The target is ribosomal RNA large subunit methyltransferase H from Sulfurovum sp.

Target sequence: MKINVIIIDKKGKDQLYAPLIEHYKKISKPFAKVEVIELFDKEIAKAQDISPEAAQRSYSKALEKYLGSGINIALDPASKEVDSFEFAKLLKDSVTVNFYIGGAYGFERDFLSKCNNAVSFGKITLSHKLVKVVLMEQIFRGLTINHNHPYHK

Starting minibinder: SHHEEEETTRLEAEALRYAIELEEAKQEARRARGEPPPLGTDYGAYFPDIDDIDLSELDGVDFSIPAGARKLADFLERQAEEVRRQHHHQ

All structures and effects described here are computed, not measured experimentally.

What happens when the binder changes from Q to Y at position 27 and L to V at position 55? Predicted affinity falls sharply. Q27 had hydrogen-bonded to the backbone of target T125, and L55 had rested on target L16. The variant cannot be placed reliably, so neither mutation can be singled out.

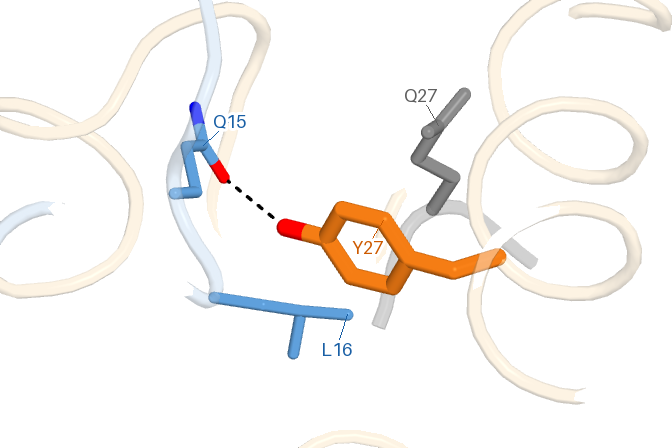
Q to Y at position 27 with target Q15 and L16, showing the old side chain in gray, the new in orange and target residues in blue. Each close-up shows one of several predicted models, with close polar atoms joined by dashes; only those that persist from model to model count as bonds in the text.

What about E to A at position 12 with Y to F at position 43? This is predicted to diminish binding greatly, leaving no dependable pose. Alanine shortens a side chain that lay against target L20 and H23, while phenylalanine lacks the hydroxyl that bonded to the backbone of target F121. Either loss could matter.

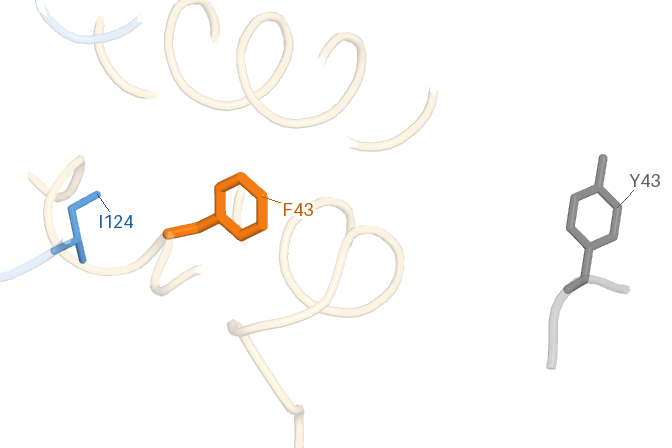
Y to F at position 43, with target I124.

Can the binder's long loop take L to F at position 39 and G to Y at position 40? Predicted affinity drops steeply, and the pose is uncertain. L39 had touched target Y105, while G40 had no steady partner. The loop may need glycine's flexibility.

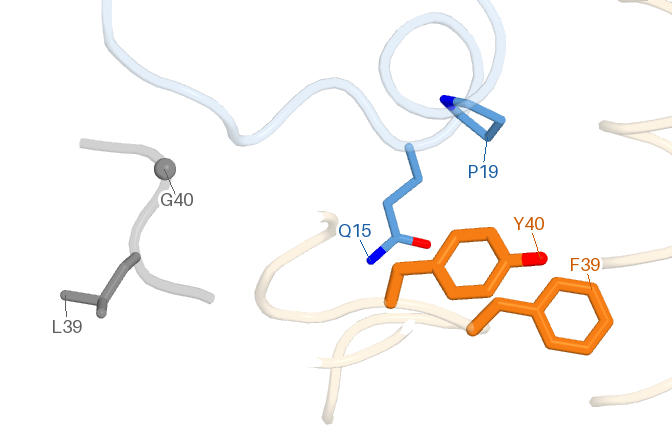
L to F at position 39 and G to Y at position 40, with target Q15 and P19.

How do Y to H at position 43 and A to M at position 45 fare? Predicted affinity holds level, so the baseline stays. In a shifted pose, H43 leaves the target pocket of L75, D76, P77 and V131 for Y105. M45 takes over the contacts with P77 and V131, perhaps compensating.

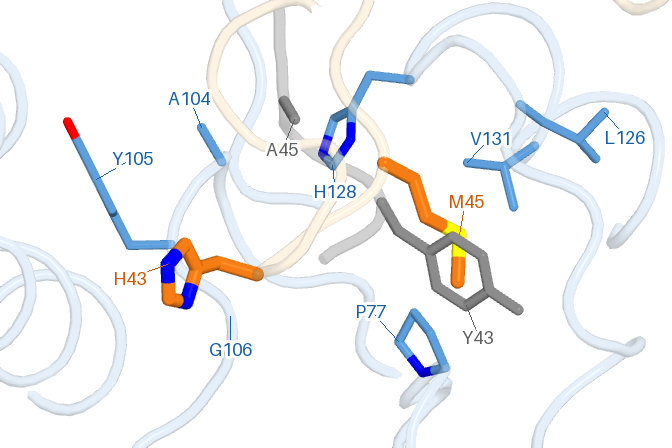
Y to H at position 43 and A to M at position 45, with target P77, Y105, H128 and V131.

What comes of T to L at position 41 and F to T at position 47? Predicted affinity probably falls. L41 moves onto target T125 through S127, where F47 had been, and T47 meets target K129. Binder Y43 loses touch with target L75, a possible cost of rearranging the loop.

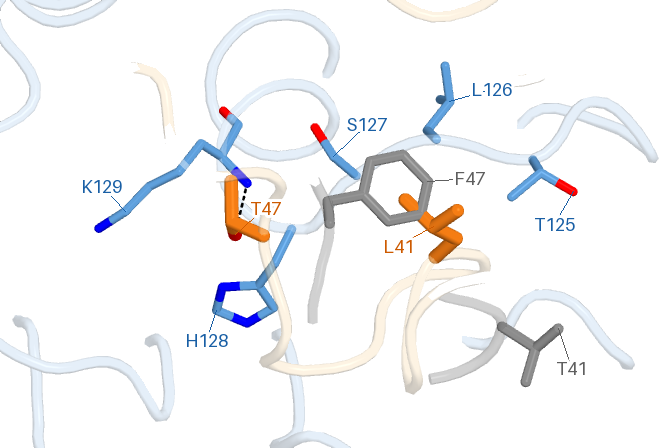
T to L at position 41 and F to T at position 47, with target T125 through K129.

Suppose the aromatics trade places, with Y to F at position 43 and F to Y at position 47? The swap probably diminishes predicted binding. The pose shifts and Y47 bonds to the backbone of target A104. F43 keeps target L75 and V131 but loses D76, P77 and the F121 bond, suggesting the hydroxyl helps seat the ring.

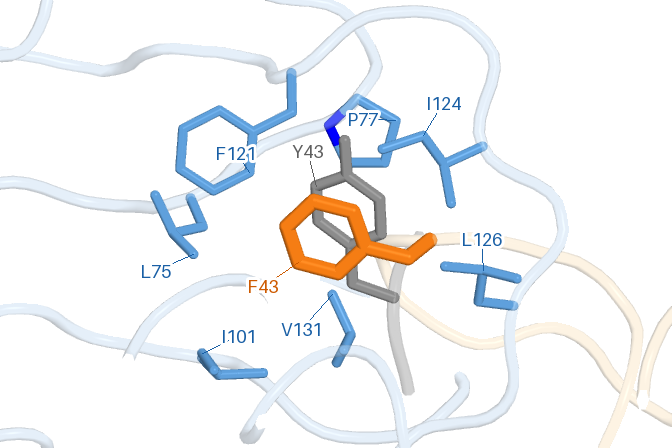
Y to F at position 43, with target L75, P77, F121 and V131.

Does T to S at position 9 with I to W at position 50 make a difference? Predicted binding hardly changes. W50 reaches beyond target L16 to K13, Y17 and K129, but S9, on the first helix, loses the hydrogen bond to target H23. Gain and loss may cancel.

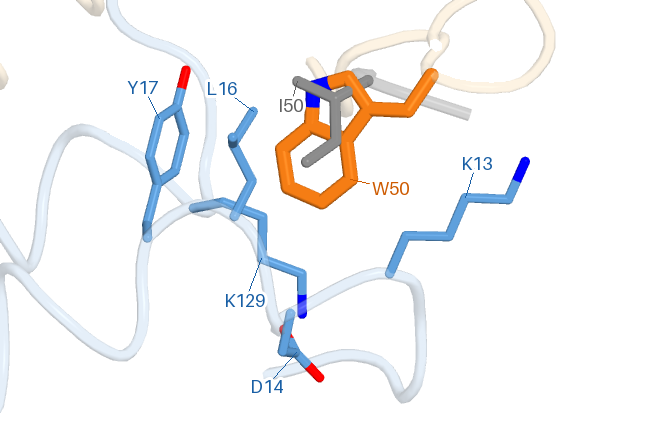
I to W at position 50, with target K13, L16, Y17 and K129.

And L to F at position 39 with I to L at position 50? Predicted affinity rises, making this variant the baseline. F39 only grazes target K10, A104 and Y105, and L50, on the second helix, sits against target L16 as isoleucine did. These contacts do not explain the gain.

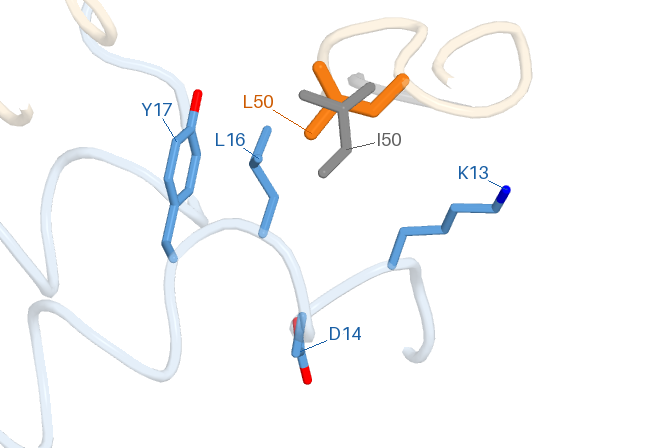
I to L at position 50, with target K13, D14, L16 and Y17.

What do A to S at position 13 and P to D at position 48 do? They leave predicted affinity about level and are not kept. S13 hydrogen-bonds to target Y24 and Y151, and D48 exchanges target S127 for a salt bridge with K129. Lost hydrogen bonds, from binder E23 to target Y17 and binder Y43 to target G122, may offset this.

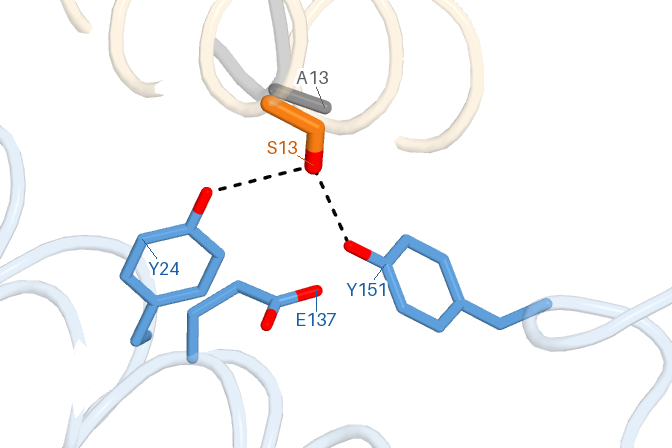
A to S at position 13, with target Y24, E137 and Y151.

How about Q to S at position 27 and L to I at position 72? Predicted affinity plunges, and no reliable pose emerges. Serine may be too short to reach the backbone of target T125, and isoleucine's early branch may fit poorly where L72, on the third helix, met target L20.

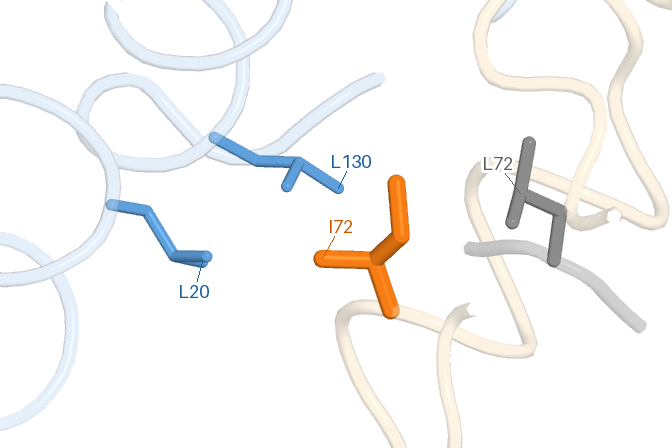
L to I at position 72, with target L20 and L130.

What follows from Y to D at position 46 and L to Y at position 72? The pair is predicted to boost binding and joins the baseline. D46 gives up target S127 and H128 for a salt bridge with K13. Y72 retains target L20, adds P19 and hydrogen-bonds to the backbone of L16. Tyrosine plausibly suits a greasy patch edged by exposed backbone.

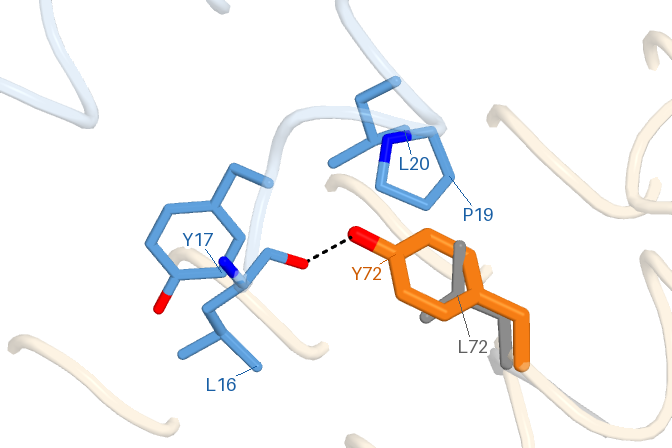
L to Y at position 72, with target L16, Y17, P19 and L20.

Is there an effect from A to I at position 45 and L to F at position 55? Predicted affinity is essentially unchanged, so the baseline stands. F55 adds target P19 to Q15 and L16, while I45 touches target A104 but loses a backbone hydrogen bond with H128, possibly an even trade.

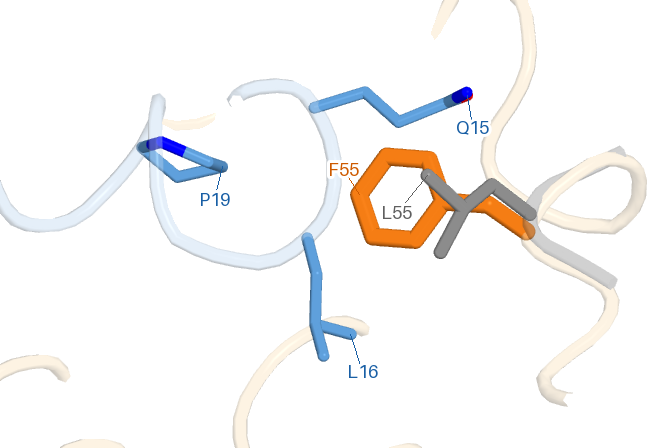
L to F at position 55, with target Q15, L16 and P19.

Where do F to D at position 47 and Y to L at position 72 lead? Predicted affinity falls. F47 had only brushed target L126, and D47 finds no steady partner. L72 keeps target P19 and L20 but cannot bond to the L16 backbone, which may account for part of the decline.

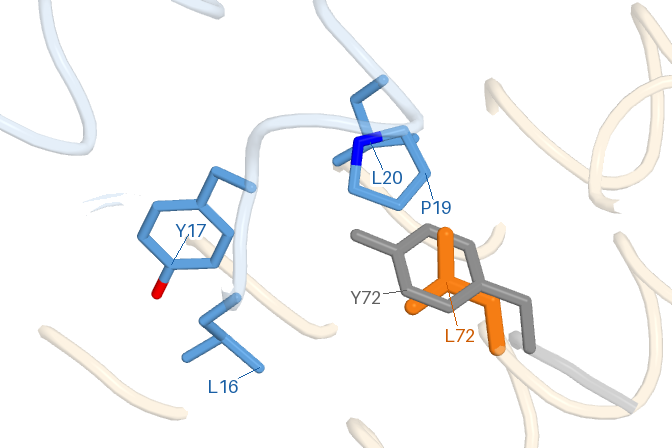
Y to L at position 72, with target L16, Y17, P19 and L20.

What of E to M at position 12 with D to G at position 42? Predicted affinity rises, and both are carried forward. E12 touched only target H23, whereas M12 also covers the nonpolar P19 and L20. G42 removes a negative charge near target D76 and forms a backbone hydrogen bond with A104. Better packing, less repulsion or both could be responsible.

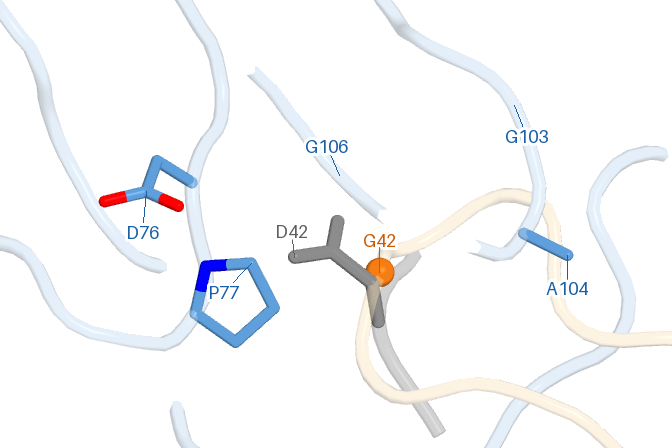
D to G at position 42, with target D76, P77, A104 and G106.

Do A to V at position 19 and D to Y at position 46 matter? Predicted binding stays much the same, and neither is kept. V19 holds target Y17 but loses L130. D46 has no steady partner in this baseline, and Y46 regains target S127 and H128, perhaps balancing that loss.

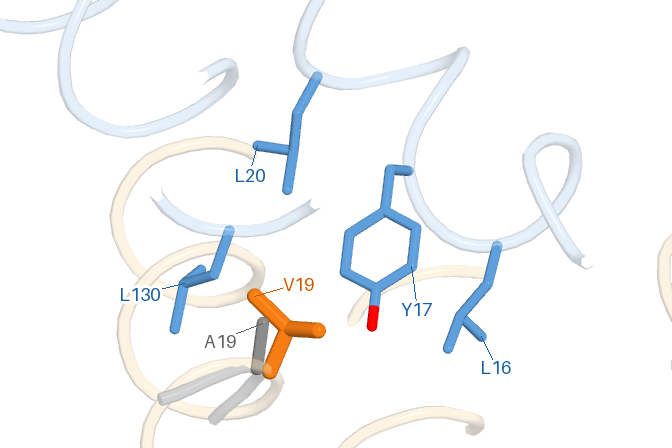
A to V at position 19, with target L16, Y17, L20 and L130.

How does the binder respond to Y to R at position 43 and Y to L at position 72? The mutations are predicted to diminish binding. Y43 had filled its pocket and hydrogen-bonded to target S120, F121 and G122, whereas R43 merely skims A104 and Y105. L72 loses target L20 and the L16 bond, so both sites may contribute.

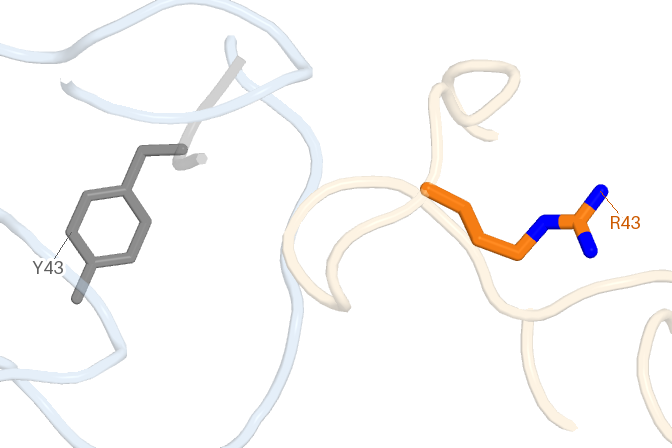
Y to R at position 43, with no target residue near enough to draw.

The best design combines E to M at position 12, L to F at position 39, D to G at position 42, Y to D at position 46, I to L at position 50 and L to Y at position 72. Its predicted binding is far better than the starting design's, and its interface is modelled with confidence.

Final sequence: SHHEEEETTRLMAEALRYAIELEEAKQEARRARGEPPPFGTGYGADFPDLDDIDLSELDGVDFSIPAGARKYADFLERQAEEVRRQHHHQ

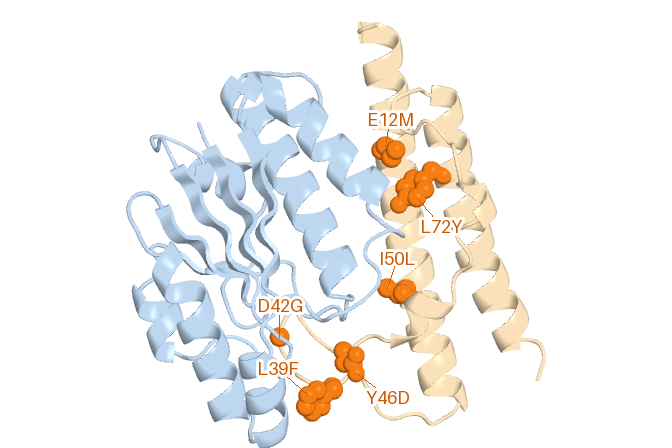
The final complex, with the target pale blue, the binder pale orange and mutated side chains as orange spheres.

The predictions favor a binder that grips two regions, though paired mutations make each residue's role an inference. Around target L16, P19 and L20, they favor nonpolar side chains such as binder M12 and L50, plus a tyrosine at 72 that both packs and hydrogen-bonds. At the target's L75, P77 and V131 pocket, they favor tyrosine at 43, with a small, uncharged residue at 42 and a loop backbone that bonds to target A104. Binder T9 and E23 add hydrogen bonds to target H23, Y17 and S127.

The predictions argue against an acid near target D76, and for caution in replacing binder Q27, G40, F47 or either tyrosine at 43 and 72. Extra contacts are no guarantee: variants with bulkier rings at 50 or 55, or a salt bridge from 48, leave predicted affinity about where it was.